# Reading a Nanobody Interface: A Self-Test on a DUF5678 Domain

What kind of surface does this binder have to cover? It is a patch where helices and strands meet, with greasy side chains across much of it, acidic groups along part of it, and flexible loops at the border, including the very end of the chain. The target is a DUF5678 domain-containing protein from Planctomycetota, and the binder is a nanobody.

Every structure and every verdict on binding below comes from computation, not from an experiment.

Target sequence: MNMQEFLKNRQQFCPDELAKYAGKFVAWSPDGSRILASDDDEFRLDATIKASGHDPADVLVSFVPYPDEVILGGGGIVE

Starting nanobody: QVQLVESGGGLVQAGGSLRLSCAASGRTRSIITMAWFRQAPGKEREFVAAVILEVLTRYADSVKGRFTISRDNAKNTVFLQMNSLKPEDTAVYYCAAGNTFQLSPRESEYAYWGQGTQVTVSS

A model of the two together, with the target as the first chain:
Amino acid sequence: MNMQEFLKNRQQFCPDELAKYAGKFVAWSPDGSRILASDDDEFRLDATIKASGHDPADVLVSFVPYPDEVILGGGGIVE
Amino acid sequence: QVQLVESGGGLVQAGGSLRLSCAASGRTRSIITMAWFRQAPGKEREFVAAVILEVLTRYADSVKGRFTISRDNAKNTVFLQMNSLKPEDTAVYYCAAGNTFQLSPRESEYAYWGQGTQVTVSS
């Protein structure tokens, strides 16, 4: 994985699209440009990741915070 | 499901250097941000530094230029290189990990915490 490229693509992901996943865990494509799967339960994601043709061990998973749970003022260089 | 274990703390004279390590184990796939916090006796725990993946970093003003955070994702390990240590750096240093893409100075943004390692800087 190229971590700089991943982070660049992730930071460019549409904020309005990401907000649809608030309160859920999301699995990211290896290049950080797409959401492969989402679930309220991080542990259920493995089956969905496998169904999408990816090895769960190679996929980054992040939590998408609710808008009212983020740092006031938008938290620097992240979502 | 994630365990964090700090190491590398100890006693050092002012002006000296120390390197802390924090190894993550368990379900580390969701660890996006890793951070160091510290707590001096009788004080609130305070932010020291954070890193997203191996790329983006943030430092508290009090340590900027003296401390360097780095991360080896293949080893699930974060490091804190502490140079030019001062007696006021004396604290228990805690490793923390978060599952969001935030370089946050707030404790509440970090889901996992280590037990801490003591750093003592003598004058």
């Amino acid at each position: 994985m190229n971590m700089q490229e991943f982070l660049k693509n992730r930071q460019q992901f549409c904020p309005d699209e990401l907000a649809k996943y608030a309160g859920k865990f999301v699995a990211w494509s290896p290049d950080g440009s797409r959401i492969l799967a989402s679930d309220d339960d991080e542990f259920r994601l493995d089956a969905t990741i496998k169904a999408s043709g990816h090895d769960p061990a190679d996929v980054l998973v992040s939590f998408v915070p609710y808008p009212d749970e983020v740092i006031l003022g938008g938290g620097g260089i992240v979502e | 499901q994630v365990q964090l274990v700090e190491s590398g703390g100890g006693l050092v004279q002012a002006g000296g250097s120390l390197r802390l390590s924090c190894a993550a184990s368990g379900r580390t796939r969701s660890i996006i941000t890793m951070a160091w916090f510290r707590q001096a006796p009788g004080k609130e725990r305070e932010f020291v530094a954070a890193v997203i993946l191996e790329v983006l970093t943030r430092y508290a003003d009090s340590v900027k230029g003296r401390f360097t955070i780095s991360r080896d994702n293949a080893k699930n390990t974060v490091f804190l290189q502490m140079n030019s240590l001062k007696p006021e750096d004396t604290a228990v240093y805690y490793c923390a990990a978060g599952n969001t893409f935030q370089l946050s100075p707030r404790e509440s943004e970090y889901a996992y915490w280590g037990q801490g390692t003591q750093v003592t800087v003598s004058s």

Residues are numbered sequentially along each chain, not by an antibody scheme. In the starting model, CDR1 of the binder lies near the target's acidic Glu42 and Asp46, CDR2 lies near Met3 and Leu7, and CDR3 reaches Phe6, Leu7 and Phe63. Each step below is tried on the working design, which begins as this sequence.

## Ile52 to Thr

Does replacing Ile52 with Thr, in CDR2 of the binder, do anything to predicted binding at all?

Yes, it weakens it, so the working design keeps Ile52. That side chain rests against the target's Leu7, one greasy group on another. The model of the Thr variant is too uncertain to show what replaces this contact. A likely reason for the decline is that Thr is smaller and more polar, a poorer partner for Leu.

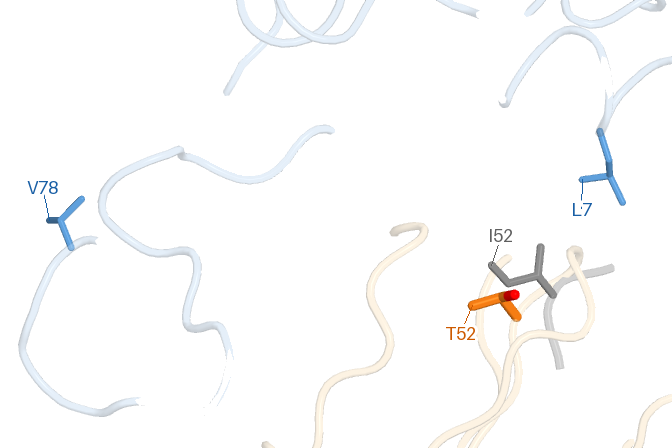
Ile52 to Thr, with the old side chain in gray, the new one in orange, and the target's Leu7 and Val78 in blue. The close-ups each come from a single predicted structure, whose polar contacts are dashed; the text goes by what most predictions agree on, which may be fewer bonds.

## Ser30 to Gly with Phe101 to Tyr

Describe the predicted binding consequence of changing Ser30 to Gly in CDR1 and Phe101 to Tyr in CDR3.

Decline, and a large one; neither replacement is kept. In the working design, Ser30 hydrogen-bonds to the target's Glu42 and touches Val61, while Phe101 sits among Phe6, Leu7, Arg10 and Ser62. The variant has no reliable modelled pose. Gly removes the Ser side chain and Tyr adds a polar hydroxyl to a largely greasy site, so either could plausibly hurt, and this step cannot separate them.

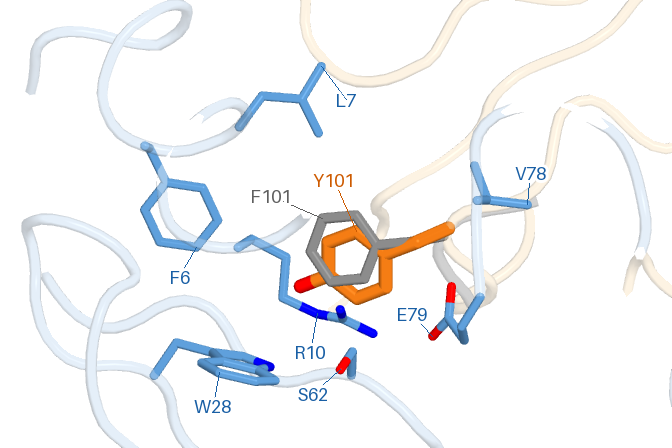
Phe101 to Tyr, laid onto the earlier design's pose, with the target's Phe6, Leu7, Arg10, Trp28, Ser62, Val78 and Glu79.

## Asn99 to Phe with Phe101 to Tyr

What is the predicted binding outcome of Asn99 to Phe together with Phe101 to Tyr, both in CDR3?

A large reduction, and the working design is unchanged. Asn99 pairs with the target's Phe63 through a hydrogen bond between the two backbones, and also packs against it. Phe is much bulkier than Asn and may disturb that close fit, but Tyr101 is present again, so the blame stays shared. The new arrangement cannot be read with confidence.

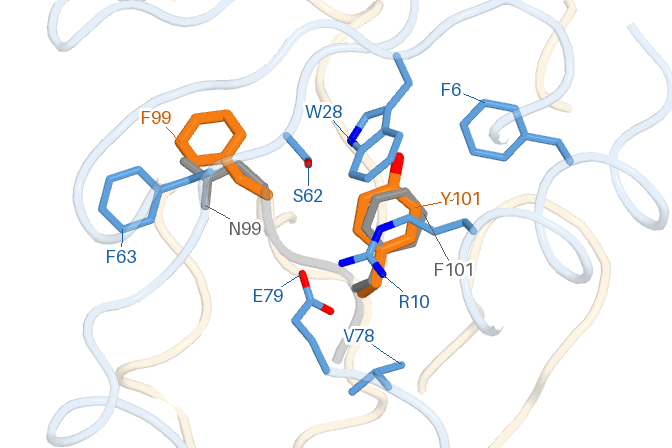
Asn99 to Phe and Phe101 to Tyr, laid onto the earlier design's pose, with the target's Phe6, Arg10, Trp28, Ser62, Phe63, Val78 and Glu79.

## Leu103 to Phe

Is predicted binding gained or reduced when Leu103, in CDR3, becomes Phe?

Neither; it is about unchanged, and Leu103 stays. Leu103 has no lasting contact with the target, and Phe103 only grazes Glu79. Elsewhere, the binder's Phe101 gains Leu60, while Arg29 loses Val59, Leu56 loses Leu7, and Asn99 loses its packing on Phe63. These small shifts do not add up to a clear explanation, but a larger ring with little to touch would be expected to add little.

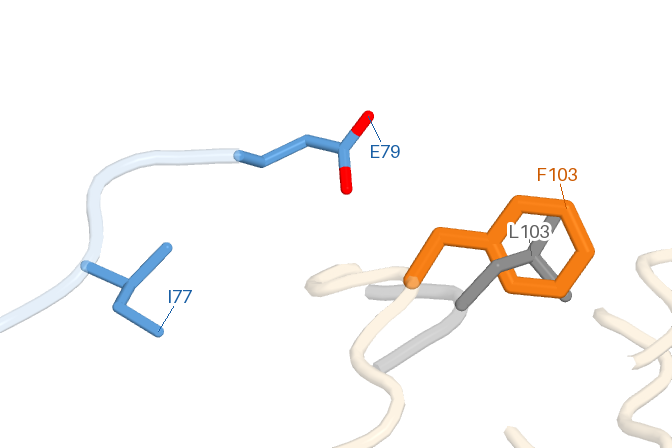
Leu103 to Phe, with the target's Ile77 and Glu79.

## Arg58 to Glu

Does the Arg58 to Glu variant, changed in CDR2, retain, exceed or fall short of the working design's predicted binding?

It roughly retains it, and Arg58 stays. The replacement reverses the charge, yet neither side chain holds a steady contact with the target in these models. That absence of a partner probably explains the flat result. Leu56 of the binder does lose its contact with Leu7, without a visible cost.

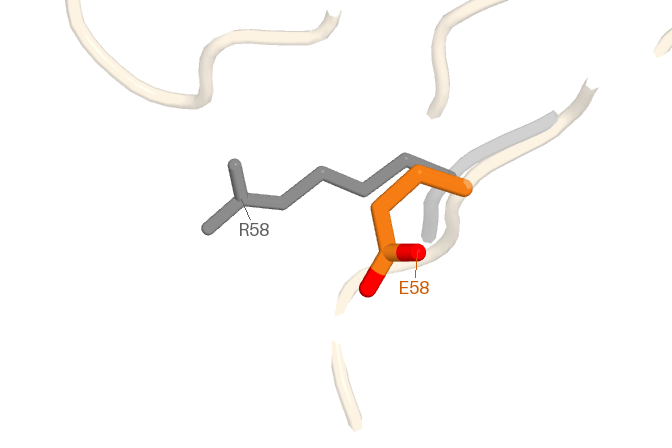
Arg58 to Glu, with no target residue close enough to be drawn.

## Ser30 to Ala with Leu103 to Lys

Tell me if Ser30 to Ala in CDR1, joined by Leu103 to Lys in CDR3, compromises predicted binding.

Yes, binding is compromised, and both replacements are dropped. Ala30 cannot make the side-chain hydrogen bond that Ser30 forms with the target's Glu42, and it only brushes Val61. Nearby, Arg29 gives up Val59 and Val61 and picks up Pro56. Position 103 has no steady contact before or after, so the loss at 30 is the likelier cause, though the pair does not prove it.

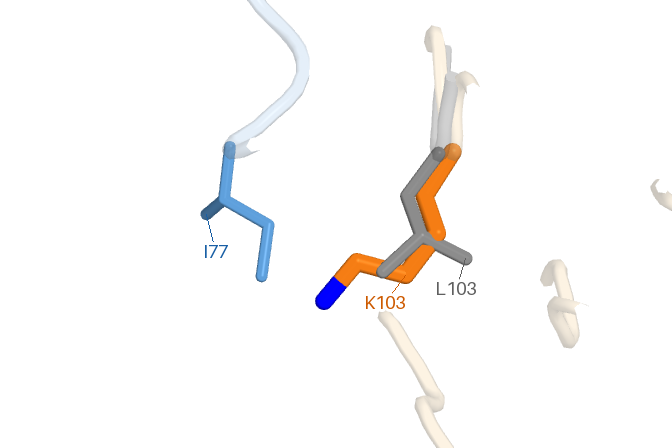
Leu103 to Lys, with the target's Ile77.

## Ser104 to Leu with Arg106 to Asp

Do Ser104 to Leu and Arg106 to Asp, both in CDR3, do anything to predicted binding at all?

Not really; the pair is close to neutral and is not adopted. None of the four side chains, old or new, makes a steady contact with the target. Even a change from polar to greasy, or from positive to negative, seems to matter little where nothing is held.

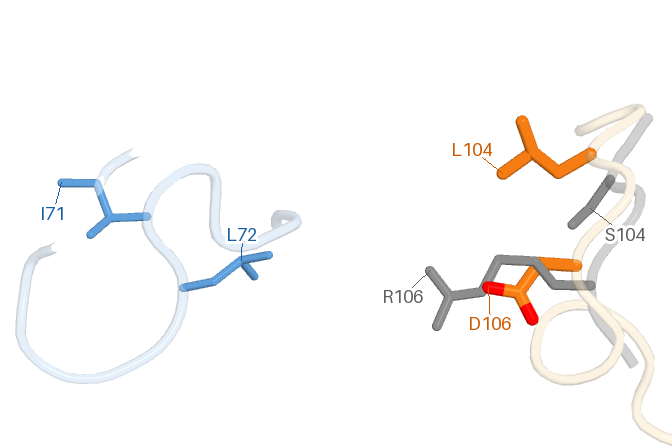
Ser104 to Leu and Arg106 to Asp, with the target's Ile71 and Leu72.

## Arg29 to Phe with Glu54 to Trp

Describe the predicted binding consequence of Arg29 to Phe in CDR1 and Glu54 to Trp in CDR2.

Decline, again a large one, and both original residues stay. Arg29 forms a salt bridge with the target's Asp46, hydrogen-bonds through its side chain to the backbone of Pro56, and packs on Val59 and Val61. Phe has no charge with which to answer Asp46, a probable source of harm. Glu54 touches Met3, and the far larger Trp may fit badly there. The variant's pose is unresolved, so the two effects cannot be divided.

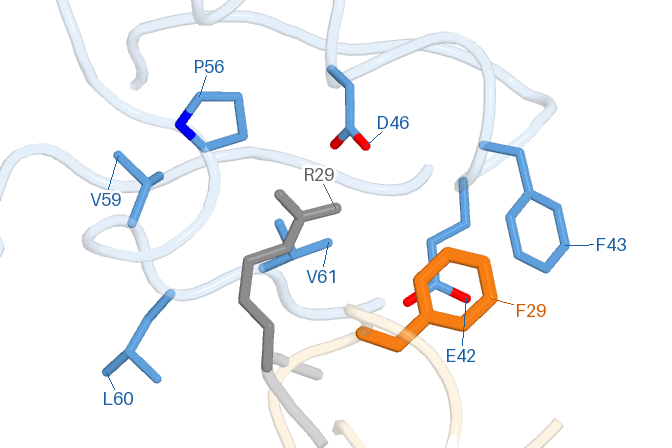
Arg29 to Phe, laid onto the earlier design's pose, with the target's Glu42, Phe43, Asp46, Pro56, Val59, Leu60 and Val61.

## Arg29 to Phe with Phe101 to Asn

What is the predicted binding outcome when Arg29 becomes Phe and Phe101 becomes Asn?

A large reduction, and neither replacement goes forward. The step removes the positive charge facing Asp46 and also swaps the aromatic ring near the target's Phe6 and Leu7 for a small polar group. Both losses are plausible causes. With no trustworthy pose for the variant, their shares remain unknown.

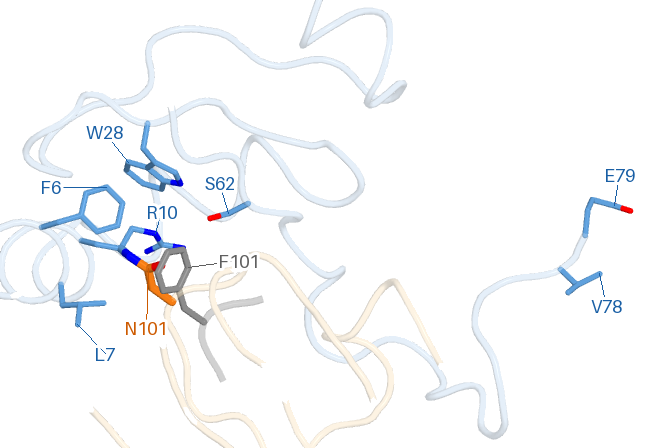
Phe101 to Asn, with the target's Phe6, Leu7, Arg10, Trp28, Ser62, Val78 and Glu79.

## Ser30 to Tyr with Glu54 to Asp

Is predicted binding gained or reduced with Ser30 to Tyr in CDR1 and Glu54 to Asp in CDR2?

Gained, and the working design now carries Tyr30 and Asp54. Tyr30 gives up Ser30's hydrogen bond to Glu42 but packs on the target's Phe25, Glu42 and Val61. Asp54 is shorter than Glu but still acidic, and still touches Met3. Arg29 gains packing on Pro56 and a backbone-to-backbone hydrogen bond with Val61, while losing packing on Val59 and Val61; Leu53 gains Phe6, and Asn73 loses Met3. The broader aromatic contact at 30 is a reasonable explanation, but the pair shares the credit.

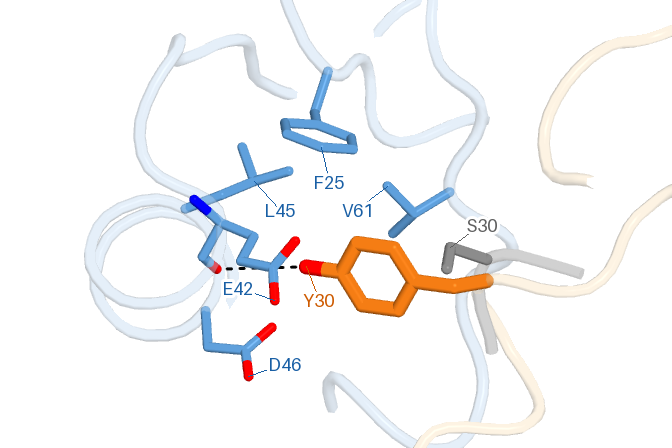
Ser30 to Tyr, with the target's Phe25, Glu42, Leu45, Asp46 and Val61.

## Leu56 to Arg with Phe101 to Met

Does the variant with Leu56 to Arg in CDR2 and Phe101 to Met in CDR3 retain, exceed or fall short of the working design's predicted binding?

It falls far short, so Leu56 and Phe101 remain. Leu56 packs on the target's Leu7, where a charged Arg would be a less natural neighbour. Met is greasy like Phe but lacks its flat ring, which may matter in the site around Phe6 and Leu7. The model does not settle where either new side chain goes.

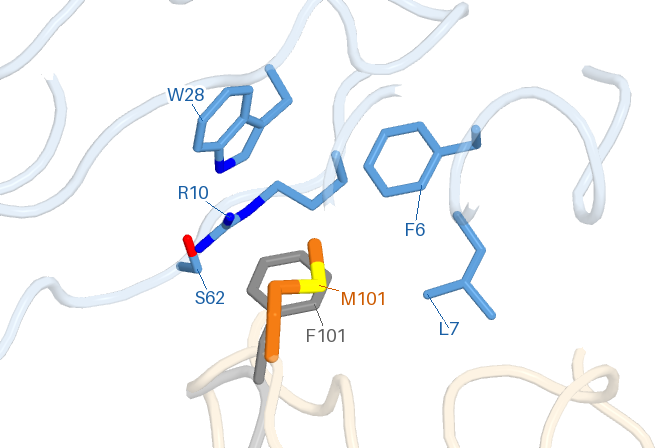
Phe101 to Met, with the target's Phe6, Leu7, Arg10, Trp28 and Ser62.

## Phe101 to Met with Tyr112 to Ser

Tell me if Phe101 to Met with Tyr112 to Ser, both in CDR3, compromises predicted binding.

Yes, severely, and the working design is kept. Tyr112 has no steady contact with the target, so contacts alone give no reason for its replacement to hurt. The lost ring at 101 is the more visible suspect, but Tyr112 could help the loop hold its shape, and this step does not test that separately. The variant's pose is again unclear.

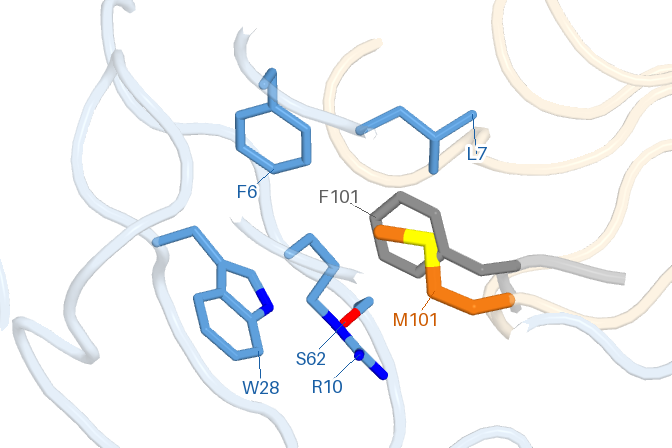
Phe101 to Met, with the target's Phe6, Leu7, Arg10, Trp28 and Ser62.

## Arg29 to Glu with Thr100 to Pro

Do Arg29 to Glu in CDR1 and Thr100 to Pro in CDR3 do anything to predicted binding at all?

Yes, they weaken it greatly, and neither is adopted. Glu29 would set a negative charge near the target's negative Asp46, in place of an attractive salt bridge. Thr100 packs on Phe63 and Pro65, and the more rigid Pro may not suit the loop. No dependable pose shows which change does more damage.

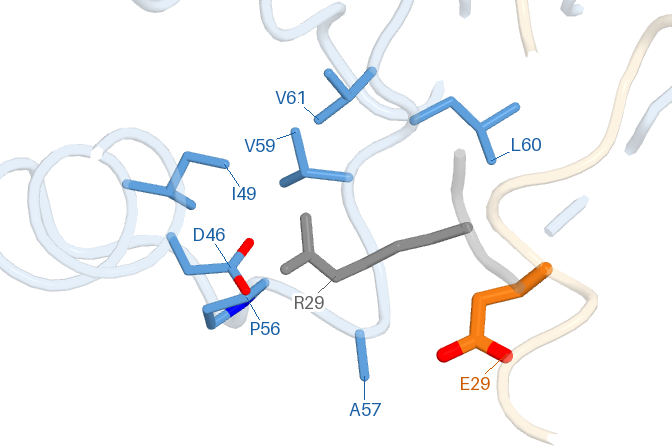
Arg29 to Glu, with the target's Asp46, Ile49, Pro56, Ala57, Val59, Leu60 and Val61.

## Ile52 to Leu

Describe the predicted binding consequence of Ile52 to Leu in CDR2.

Improvement, and Leu52 joins the working design. This replacement stands alone, so the gain belongs to it. Both side chains are greasy, equal in size, and packed on the target's Leu7. The listed contacts do not explain the gain; the different branching of Leu may simply fit better.

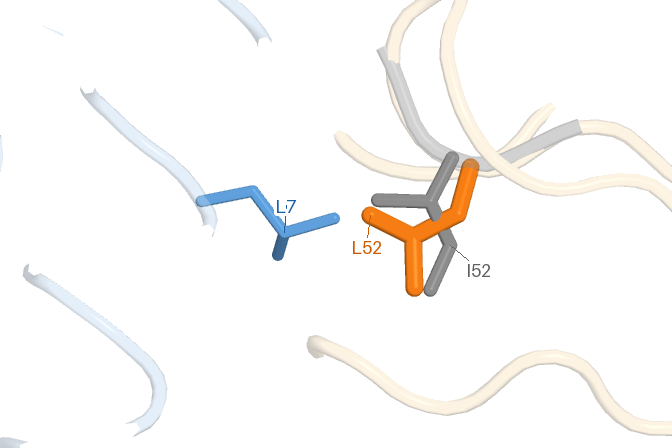
Ile52 to Leu, with the target's Leu7.

## Tyr30 to Ser with Asn99 to Leu

What is the predicted binding outcome of returning Tyr30 to Ser in CDR1 while changing Asn99 to Leu in CDR3?

A reduction, so Tyr30 and Asn99 stay. Ser30 recovers a hydrogen bond to the target's Glu42 and still touches Phe25 and Val61. Leu99 adds packing on Phe25 and keeps the backbone bond to Phe63, and Ile32 gains Leu60. Against this, Arg29 loses its backbone bond with Val61. The contacts do not clearly account for the decline, though losing the large aromatic group at 30 may contribute.

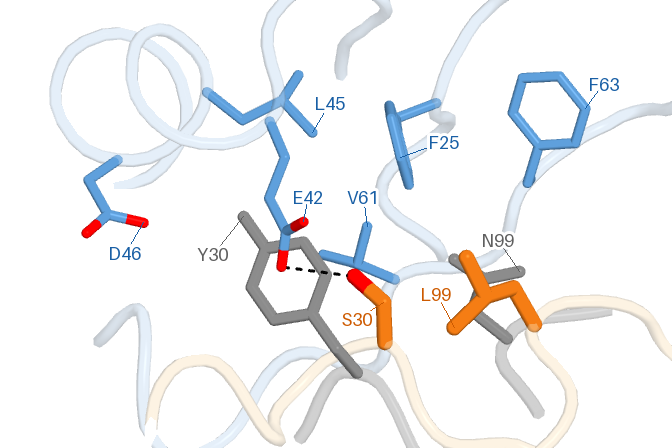
Tyr30 to Ser and Asn99 to Leu, with the target's Phe25, Glu42, Leu45, Asp46, Val61 and Phe63.

## Arg27 to Gly with Gln102 to Leu

Is predicted binding gained or reduced with Arg27 to Gly in CDR1 and Gln102 to Leu in CDR3?

Gained, and both replacements enter the working design. Arg27 bridges to Glu42 and Asp46 in the starting model, but by this point it only skims Glu42 and Phe43, so Gly gives up little. Leu102 lightly meets the target's Pro65, Gly76 and Ile77, where Gln102 holds nothing steadily. The whole pose also shifts: Ile32 gains Leu60, Asn99 gains Phe25, and Arg29 loses its packing on Pro56. A greasy side chain near Pro65 and Ile77 may help, but the gain cannot be assigned to one change.

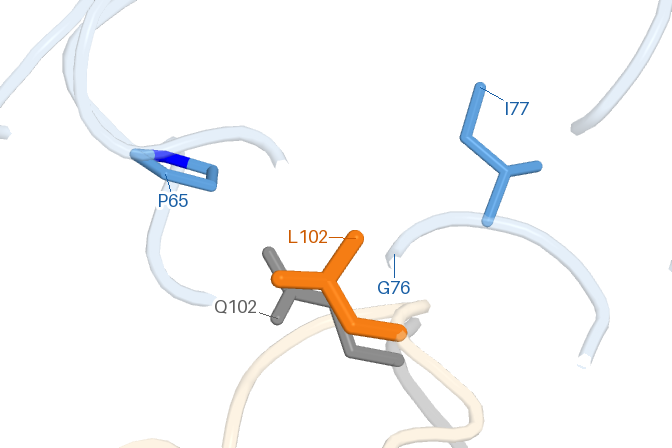
Gln102 to Leu, with the target's Pro65, Gly76 and Ile77.

## The best design

Which sequence leads after the last step? It is the working design with Gly27, Tyr30, Leu52, Asp54 and Leu102, predicted to bind far better than the starting nanobody.

Best design: QVQLVESGGGLVQAGGSLRLSCAASGGTRYIITMAWFRQAPGKEREFVAAVLLDVLTRYADSVKGRFTISRDNAKNTVFLQMNSLKPEDTAVYYCAAGNTFLLSPRESEYAYWGQGTQVTVSS

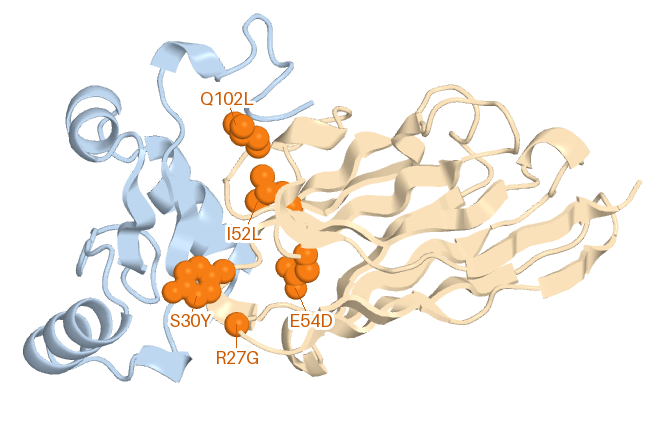
The whole final complex, with the target in pale blue, the binder in pale orange, and the side chains that differ from the start as orange spheres.

## What does this target want from a binder?

The predictions favor a positive Arg at binder position 29, facing the target's Asp46. Phe and Glu there both accompany large losses, though always beside a second change. They also favor Phe at 101, set among Phe6, Leu7, Arg10, Trp28 and Ser62 in the final model. Tyr, Asn and Met all coincide with large declines, again only in pairs.

Position 52 gives the cleanest lesson: against Leu7, Leu is favored over Ile, and Ile over Thr. Leu56 also meets Leu7, and a charge there looks risky. At 30, Tyr appears in the better designs, while Gly, Ala and a return to Ser appear in weaker ones, each with a partner change. Asn99 is worth keeping for its backbone bond to Phe63, since neither Phe nor Leu comes with a gain. At 54, a small acidic residue beside Met3 looks safer than a bulky Trp.

Where a side chain holds nothing, as at 103, 104 and 106, replacements alter little in the tests that isolate them. Arg58 looks equally idle early on, yet in the final model it forms a salt bridge with Glu79, so its earlier neutrality may no longer apply. The predictions advise keeping the charge at 29 and the greasy contacts at 52, 56 and 101, and rechecking quiet positions whenever the pose moves.